Scientist: The target is a DUF2599 domain-containing protein from Micrococcaceae: MNSIYPITADPWLGVDLYTNVYISTGGDADGQGWKINATPTTWGKANRAPHIWFAHRDELKTKAGRWNESVQEQLYCHIAGYPRSLPEYNLESWRPVVNWSISLAKYRCNPYSGAIS

The starting antibody Fv, numbered sequentially along each chain, is: VH: DVQLQESGPSLVKPSQTLSLTCSVTGDSITSGVWSWIRKFPGNRLEYMGYVTYDGIIFYNPSLKSRISITRDTSKNQYYLDLNSVTTEDTATYYCANLLLIYWGQGTLVTVSA VL: DIVLTQSPATLSVTPGNSVSLSCRASQSISSYLHWYQQKSHESPRLLIKFASQRHSGIPSRFSGSGSGTDFTLSINSVETEDFGMYFCQQSSLLPFTFGGGTKLEIK

Colleague: The structures and binding changes here are all computed predictions, not laboratory measurements.

Scientist: What does isoleucine in place of light-chain Ser91 do?

Colleague: The serine's backbone hydrogen-bonds to target Asn99 and Trp100. The edit is predicted to be neutral and is not kept. Isoleucine only grazes those residues, and light-chain Tyr32 loses its bond to target Glu69. A new backbone bond from heavy-chain Thr30 to target Arg108 may compensate.

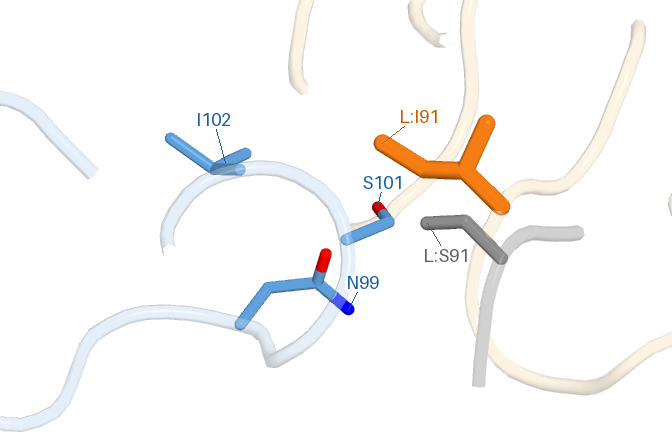
Isoleucine (orange) replaces light-chain Ser91 (gray) near target Asn99, Ser101 and Ile102 (blue). Each close-up shows one of several predicted models, with close polar atoms joined by dashes; a bond that most other predictions lack is treated as absent in the text.

Scientist: How about asparagine in place of heavy-chain Tyr53, with serine and methionine in place of light-chain Leu93 and Leu94?

Colleague: The tyrosine bonds to target Leu104's backbone and rests against Leu104 and Arg108, while the leucines cover target Pro50, Trp53, Phe54 and Trp100. Computed binding drops sharply, and the antibody cannot be placed reliably. Losing packing in two patches may be responsible.

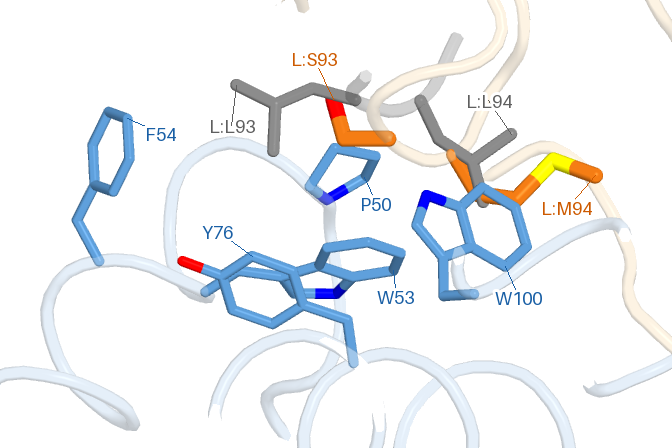
Serine and methionine replace light-chain Leu93 and Leu94 near target Pro50, Trp53, Phe54 and Trp100.

Scientist: And tryptophan in place of heavy-chain Tyr50?

Colleague: This tyrosine touches target Ala80 and hydrogen-bonds to its backbone. The modelled interaction gets weaker. Tryptophan reaches target Ala80, Trp100 and Leu104, but the bond disappears, and heavy-chain Leu99 leaves target Ser101. Extra surface apparently cannot replace a well-placed hydroxyl.

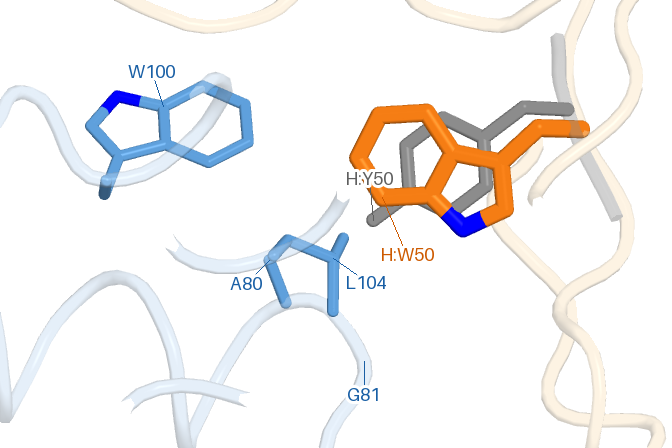
Tryptophan replaces heavy-chain Tyr50 near target Ala80, Trp100 and Leu104.

Scientist: What about glutamine in place of light-chain Leu94?

Colleague: The leucine sits against target Pro50, Trp53 and Trp100. Computed binding hardly changes, so leucine stays. Glutamine keeps all but Trp53, probably because its methylene groups supply similar packing.

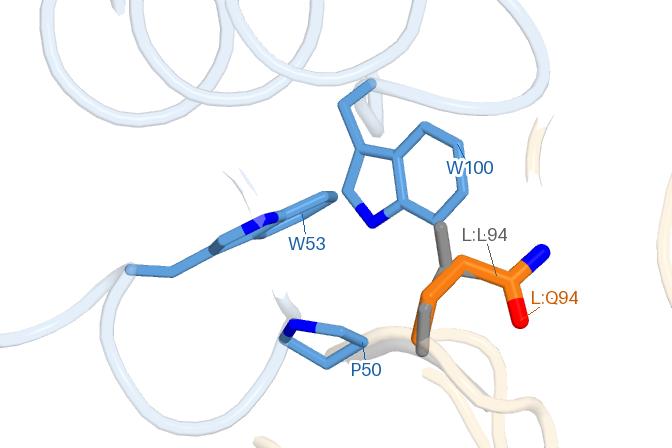
Glutamine replaces light-chain Leu94 beside target Pro50, Trp53 and Trp100.

Scientist: Suppose the heavy chain has methionine in place of Tyr50 and serine in place of Asp54?

Colleague: The tyrosine bonds to target Ala80, and the aspartate forms a salt bridge with target Arg108. This design is far less likely to bind, by the model, and has no dependable bound arrangement. Removing both the hydroxyl and the charge is a plausible cause, though their shares are unknown.

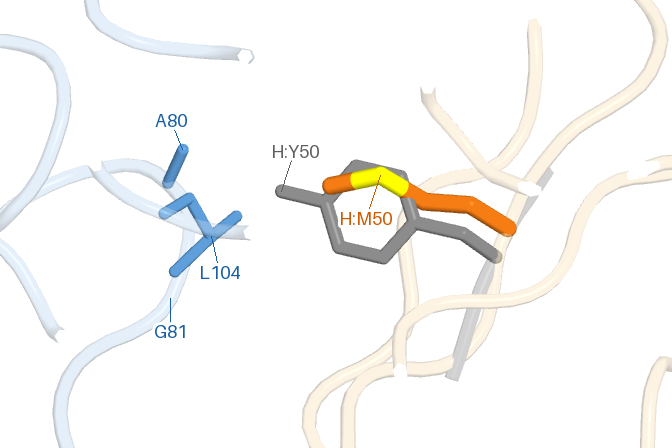
Methionine replaces heavy-chain Tyr50 near target Ala80, Gly81 and Leu104.

Scientist: What happens with aspartate in place of heavy-chain Gly32?

Colleague: That CDR-H1 glycine has no consistent target contact. The edit is predicted to be beneficial and enters the working design. Aspartate merely brushes target Ala105, but light-chain Ser30 and Ser91 gain hydrogen bonds to target Glu69 and Asn99, respectively. The benefit may be indirect, through how the antibody seats.

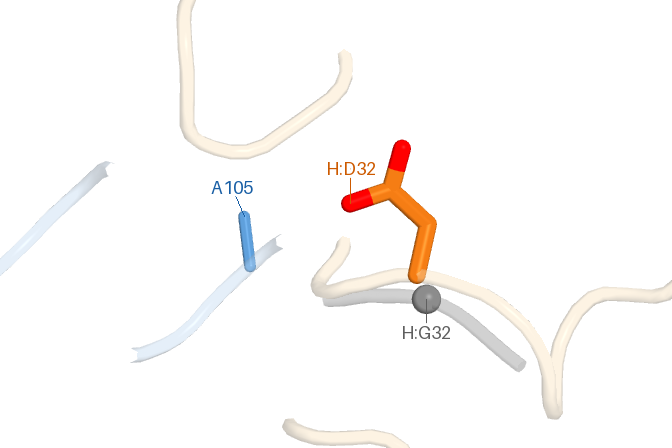
Aspartate replaces heavy-chain Gly32 near target Ala105.

Scientist: And methionine in place of heavy-chain Val33, with leucine in place of light-chain Tyr32?

Colleague: The valine touches target Leu104. The tyrosine hydrogen-bonds to target Glu69 and lies against Glu73 and Asn99. The design comes out far behind in the prediction, with no trustworthy placement. Leucine cannot make that bond and methionine may crowd its site, so either could contribute.

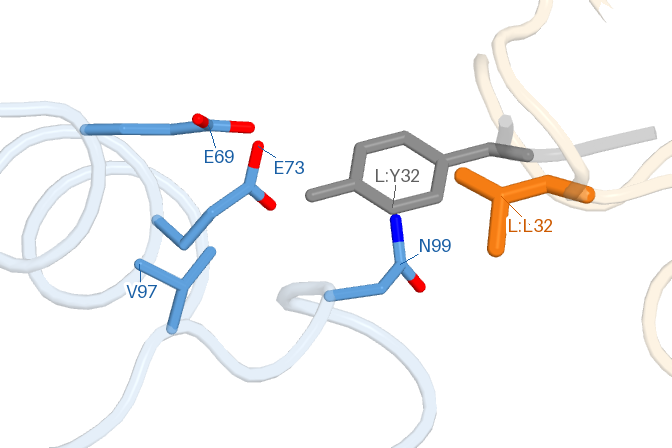
Leucine replaces light-chain Tyr32 near target Glu69, Glu73 and Asn99.

Scientist: What about threonine in place of heavy-chain Ile101, with arginine and asparagine in place of light-chain Lys49 and Pro95?

Colleague: The isoleucine makes no lasting contact, the lysine grazes target Ser117, and the proline grazes target Pro50. The prediction is level, and the edits are set aside. Threonine stays clear, while arginine and asparagine skim target Ile102 and Pro50, so probably little is gained or lost.

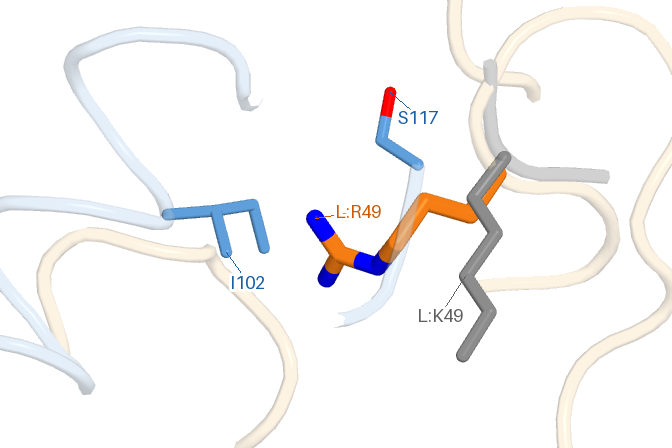
Arginine replaces light-chain Lys49 near target Ile102 and Ser117.

Scientist: How about asparagine and aspartate in place of heavy-chain Ser31 and Ile56, plus phenylalanine in place of light-chain His55?

Colleague: The serine brushes target Ala105, the isoleucine rests on target Gly81 and Pro83, and the histidine has no regular target partner. Computed binding is about the same, and the working design stands. Aspartate skims the target's Gly81 to Arg84 stretch and the other two make no stable contact, suggesting that the isoleucine's packing is dispensable.

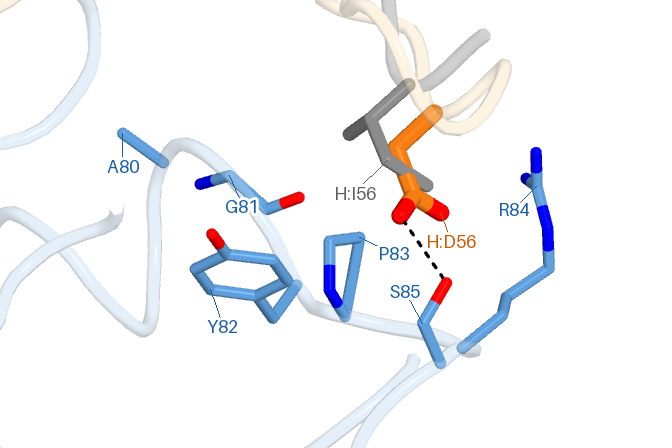
Aspartate replaces heavy-chain Ile56 beside target Gly81, Tyr82, Pro83 and Arg84.

Scientist: What do alanine and asparagine in place of light-chain Leu94 and Pro95 do?

Colleague: In CDR-L3, the leucine contacts target Pro50, Trp53 and Trp100, while the proline scarcely reaches Pro50. The modelled interaction gets stronger, and both edits are kept. Alanine retains the tryptophans, and the asparagine and heavy-chain Pro61 now meet target Pro50. Heavy-chain Leu98 and light-chain Leu93 lose target Leu104 and Tyr76, respectively. The loop may fit better around Pro50, but neither edit can be credited alone.

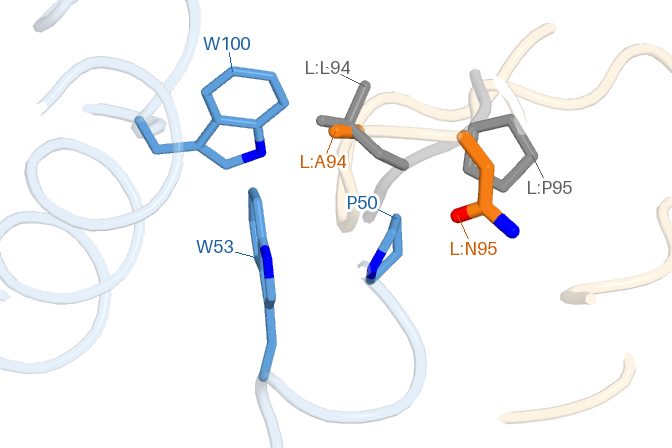
Alanine and asparagine replace light-chain Leu94 and Pro95 near target Pro50, Trp53 and Trp100.

Scientist: And asparagine in place of heavy-chain Ser31, with arginine and glutamine in place of light-chain Lys49 and Phe50?

Colleague: The serine now lacks a consistent contact, the lysine grazes target Ser117, and the phenylalanine covers target Asn99, Ile102 and Ser117. Computed binding goes up, so all three join the working design. Asparagine brushes target Ala105, arginine has no regular partner, and glutamine keeps only Ile102. Heavy-chain Ile56 gains packing against target Pro83, but the contacts do not clearly explain the improvement.

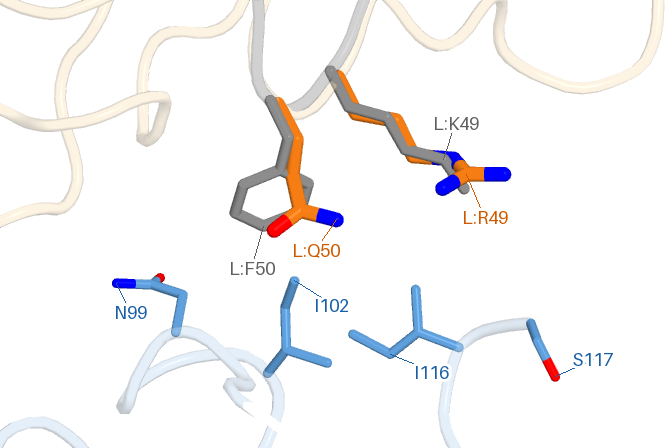
Arginine and glutamine replace light-chain Lys49 and Phe50 near target Asn99, Ile102 and Ser117.

Scientist: What about tryptophan, glutamine and methionine in place of heavy-chain Thr52, Asp54 and Leu99?

Colleague: The threonine skims target Gly81 and Leu104, the aspartate pairs with target Arg108, and the leucine contacts target Ser101, Ile102 and Ala105. The combination is predicted to be deleterious. Tryptophan packs more fully and methionine trades target Ser101 for Lys106, but glutamine only grazes target Ser85. The salt bridge is gone, as is heavy-chain Tyr53's hold on target Leu104, and those losses probably outweigh the gains.

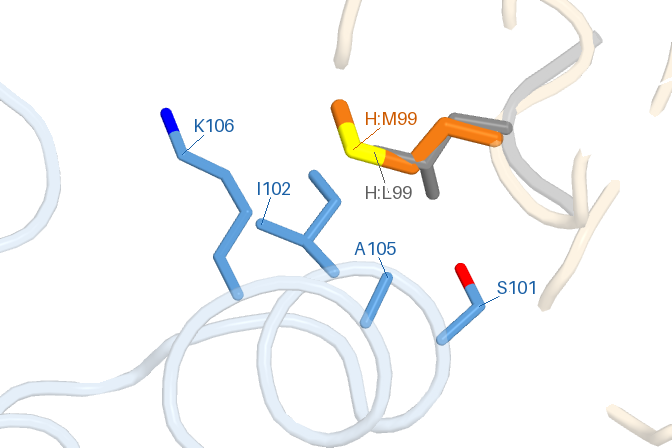
Methionine replaces heavy-chain Leu99 near target Ser101, Ile102, Ala105 and Lys106.

Scientist: Suppose the light chain has tyrosine in place of Ala94 and aspartate in place of Phe96?

Colleague: Both old residues touch target Trp100, and the alanine also meets Trp53. The modelled interaction gets much weaker. Tyrosine packs only against target Pro50, which light-chain Asn95 loses, and aspartate makes no lasting contact. Stripping nonpolar partners from the target's tryptophans is the likely cost.

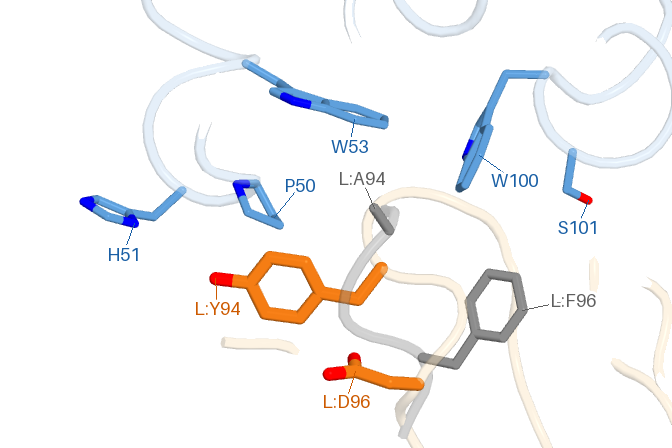
Tyrosine and aspartate replace light-chain Ala94 and Phe96 near target Pro50, Trp53 and Trp100.

Scientist: What does phenylalanine in place of heavy-chain Tyr53 do?

Colleague: The tyrosine lies against target Leu104 and Arg108 and bonds to the former's backbone. The edit is predicted to be neutral, and tyrosine stays. Phenylalanine loses the bond but keeps the packing, suggesting that the ring matters more than the hydroxyl here.

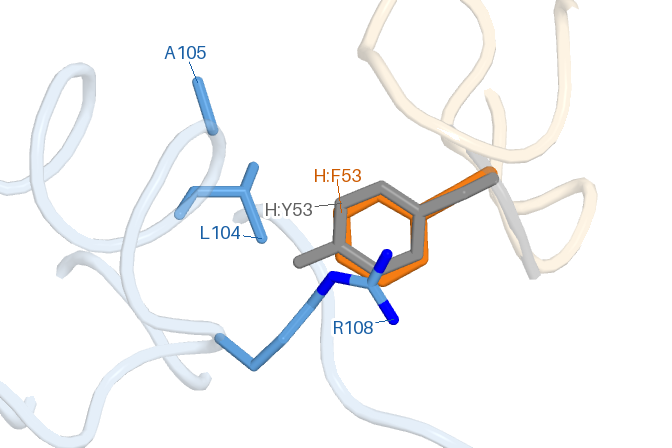
Phenylalanine replaces heavy-chain Tyr53 beside target Leu104 and Arg108.

Scientist: And tryptophan and methionine in place of heavy-chain Tyr50 and Phe58, with glycine in place of light-chain Asn95?

Colleague: The tyrosine bonds to target Ala80, and the other two rest against target Pro50. This design comes out behind in the prediction. Tryptophan touches target Ala80 and Trp100 without the bond, methionine shifts to target Arg48, and glycine hardly reaches Pro50. Light-chain Leu93 and Ala94 pick up target Tyr76 and Pro50, apparently too little to compensate.

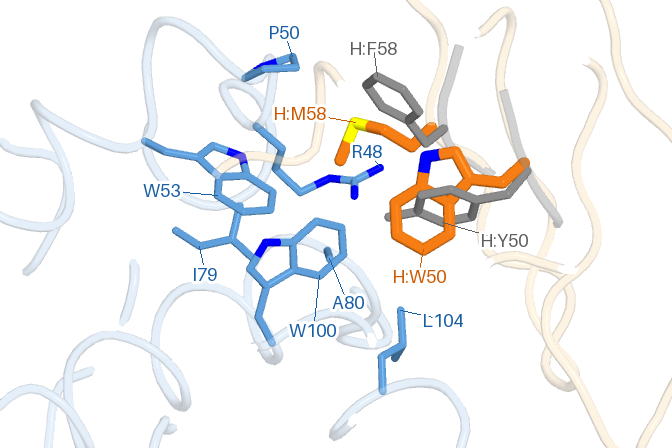
Tryptophan and methionine replace heavy-chain Tyr50 and Phe58 near target Arg48, Pro50, Ala80 and Trp100.

Scientist: How about histidine and lysine in place of light-chain Tyr32 and Phe96?

Colleague: The tyrosine bonds to target Glu69 and touches Glu73 and Asn99, while the phenylalanine meets target Trp100. Computed binding goes down. Histidine bonds to Asn99 but loses both glutamates, and lysine still lies against Trp100. Histidine's shorter reach, a charge in a nonpolar site, or both may be responsible.

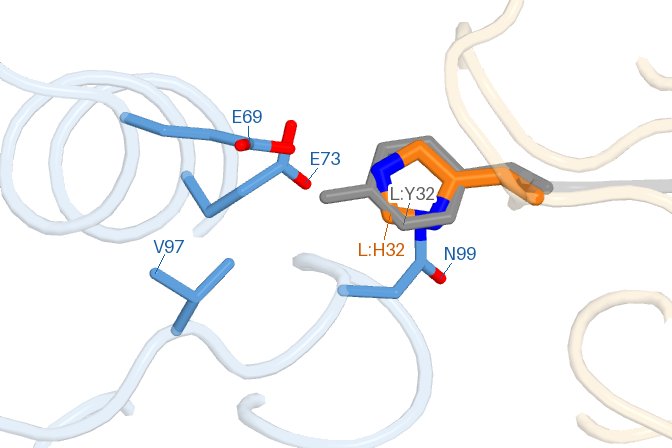
Histidine replaces light-chain Tyr32 near target Glu69, Glu73 and Asn99.

Scientist: What happens with tyrosine in place of heavy-chain Ile56?

Colleague: The isoleucine contacts target Gly81 and Pro83. Predicted binding holds steady, and the edit is not adopted. Tyrosine covers target Ala80, Gly81 and Arg84, and heavy-chain Asp54 gains target Tyr82. This position seems to accept quite different side chains.

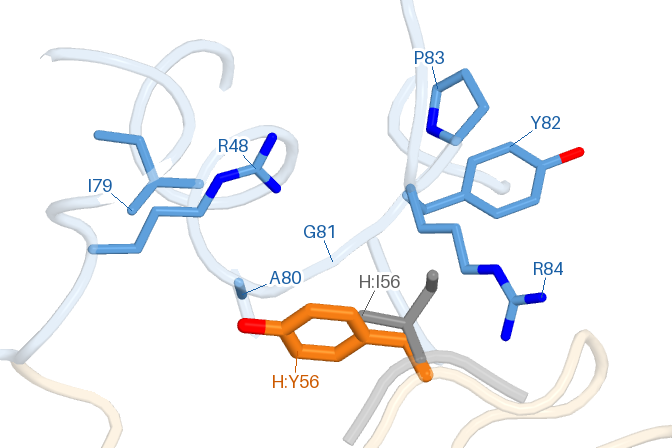
Tyrosine replaces heavy-chain Ile56 near target Ala80, Gly81, Pro83 and Arg84.

Scientist: And valine in place of light-chain Ser92?

Colleague: The serine's backbone hydrogen-bonds to target Trp100. The design comes out about even in the prediction, so serine remains. Valine keeps the bond, and light-chain Leu93 gains target Pro50. The swap is probably tolerated because the bond does not use the side chain.

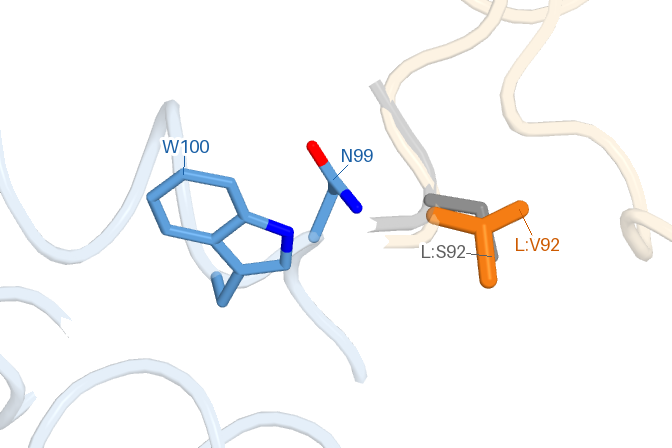
Valine replaces light-chain Ser92 beside target Asn99 and Trp100.

Scientist: Which design is best overall?

Colleague: It carries heavy-chain Asn31 and Asp32 with light-chain Arg49, Gln50, Ala94 and Asn95. Its interface is confidently modelled, and its computed binding is far better than the starting design's. Its sequence is: VH: DVQLQESGPSLVKPSQTLSLTCSVTGDSITNDVWSWIRKFPGNRLEYMGYVTYDGIIFYNPSLKSRISITRDTSKNQYYLDLNSVTTEDTATYYCANLLLIYWGQGTLVTVSA VL: DIVLTQSPATLSVTPGNSVSLSCRASQSISSYLHWYQQKSHESPRLLIRQASQRHSGIPSRFSGSGSGTDFTLSINSVETEDFGMYFCQQSSLANFTFGGGTKLEIK

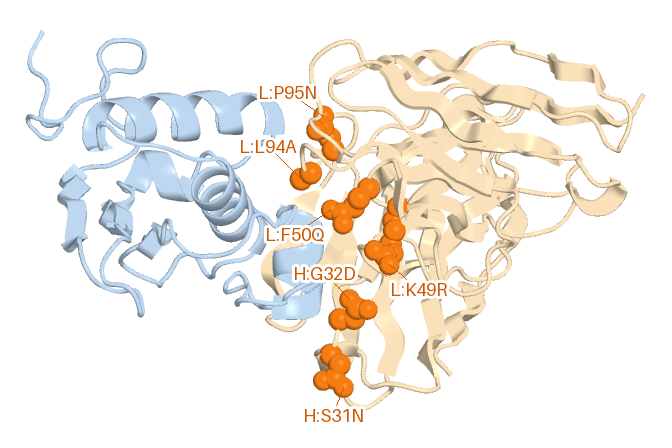
The whole final complex shows the target in pale blue and the binder in pale orange, with side chains that differ from the start as orange spheres.

Scientist: What does this target want from a binder?

Colleague: The predictions favor nonpolar cover for target Trp53, Phe54 and Trp100, supplied by light-chain Leu93, Ala94 and Phe96. The small Ala94 works well paired with light-chain Asn95, which joins heavy-chain Phe58 and Pro61 around target Pro50. Heavy-chain Val33, Leu98 and Leu99 add aliphatic packing along the target helix from Ser101 to Ala105.

For polar contacts, they favor tyrosine at heavy-chain position 50 for target Ala80's backbone, tyrosine at light-chain position 32 for target Glu69, and aspartate at heavy-chain position 54 for target Arg108, though the evidence for the latter two comes from combined edits. Light-chain Ser91 and Ser92 contribute backbone bonds around target Trp100. Aspartate is also preferred to glycine at heavy-chain position 32, despite little direct contact.

Heavy-chain position 53 accepts tyrosine or phenylalanine, and heavy-chain position 56 looks permissive. The predictions argue against tryptophan at heavy-chain position 50, and against combinations that remove the salt bridge, replace light-chain Tyr32 or put a charge at light-chain position 96.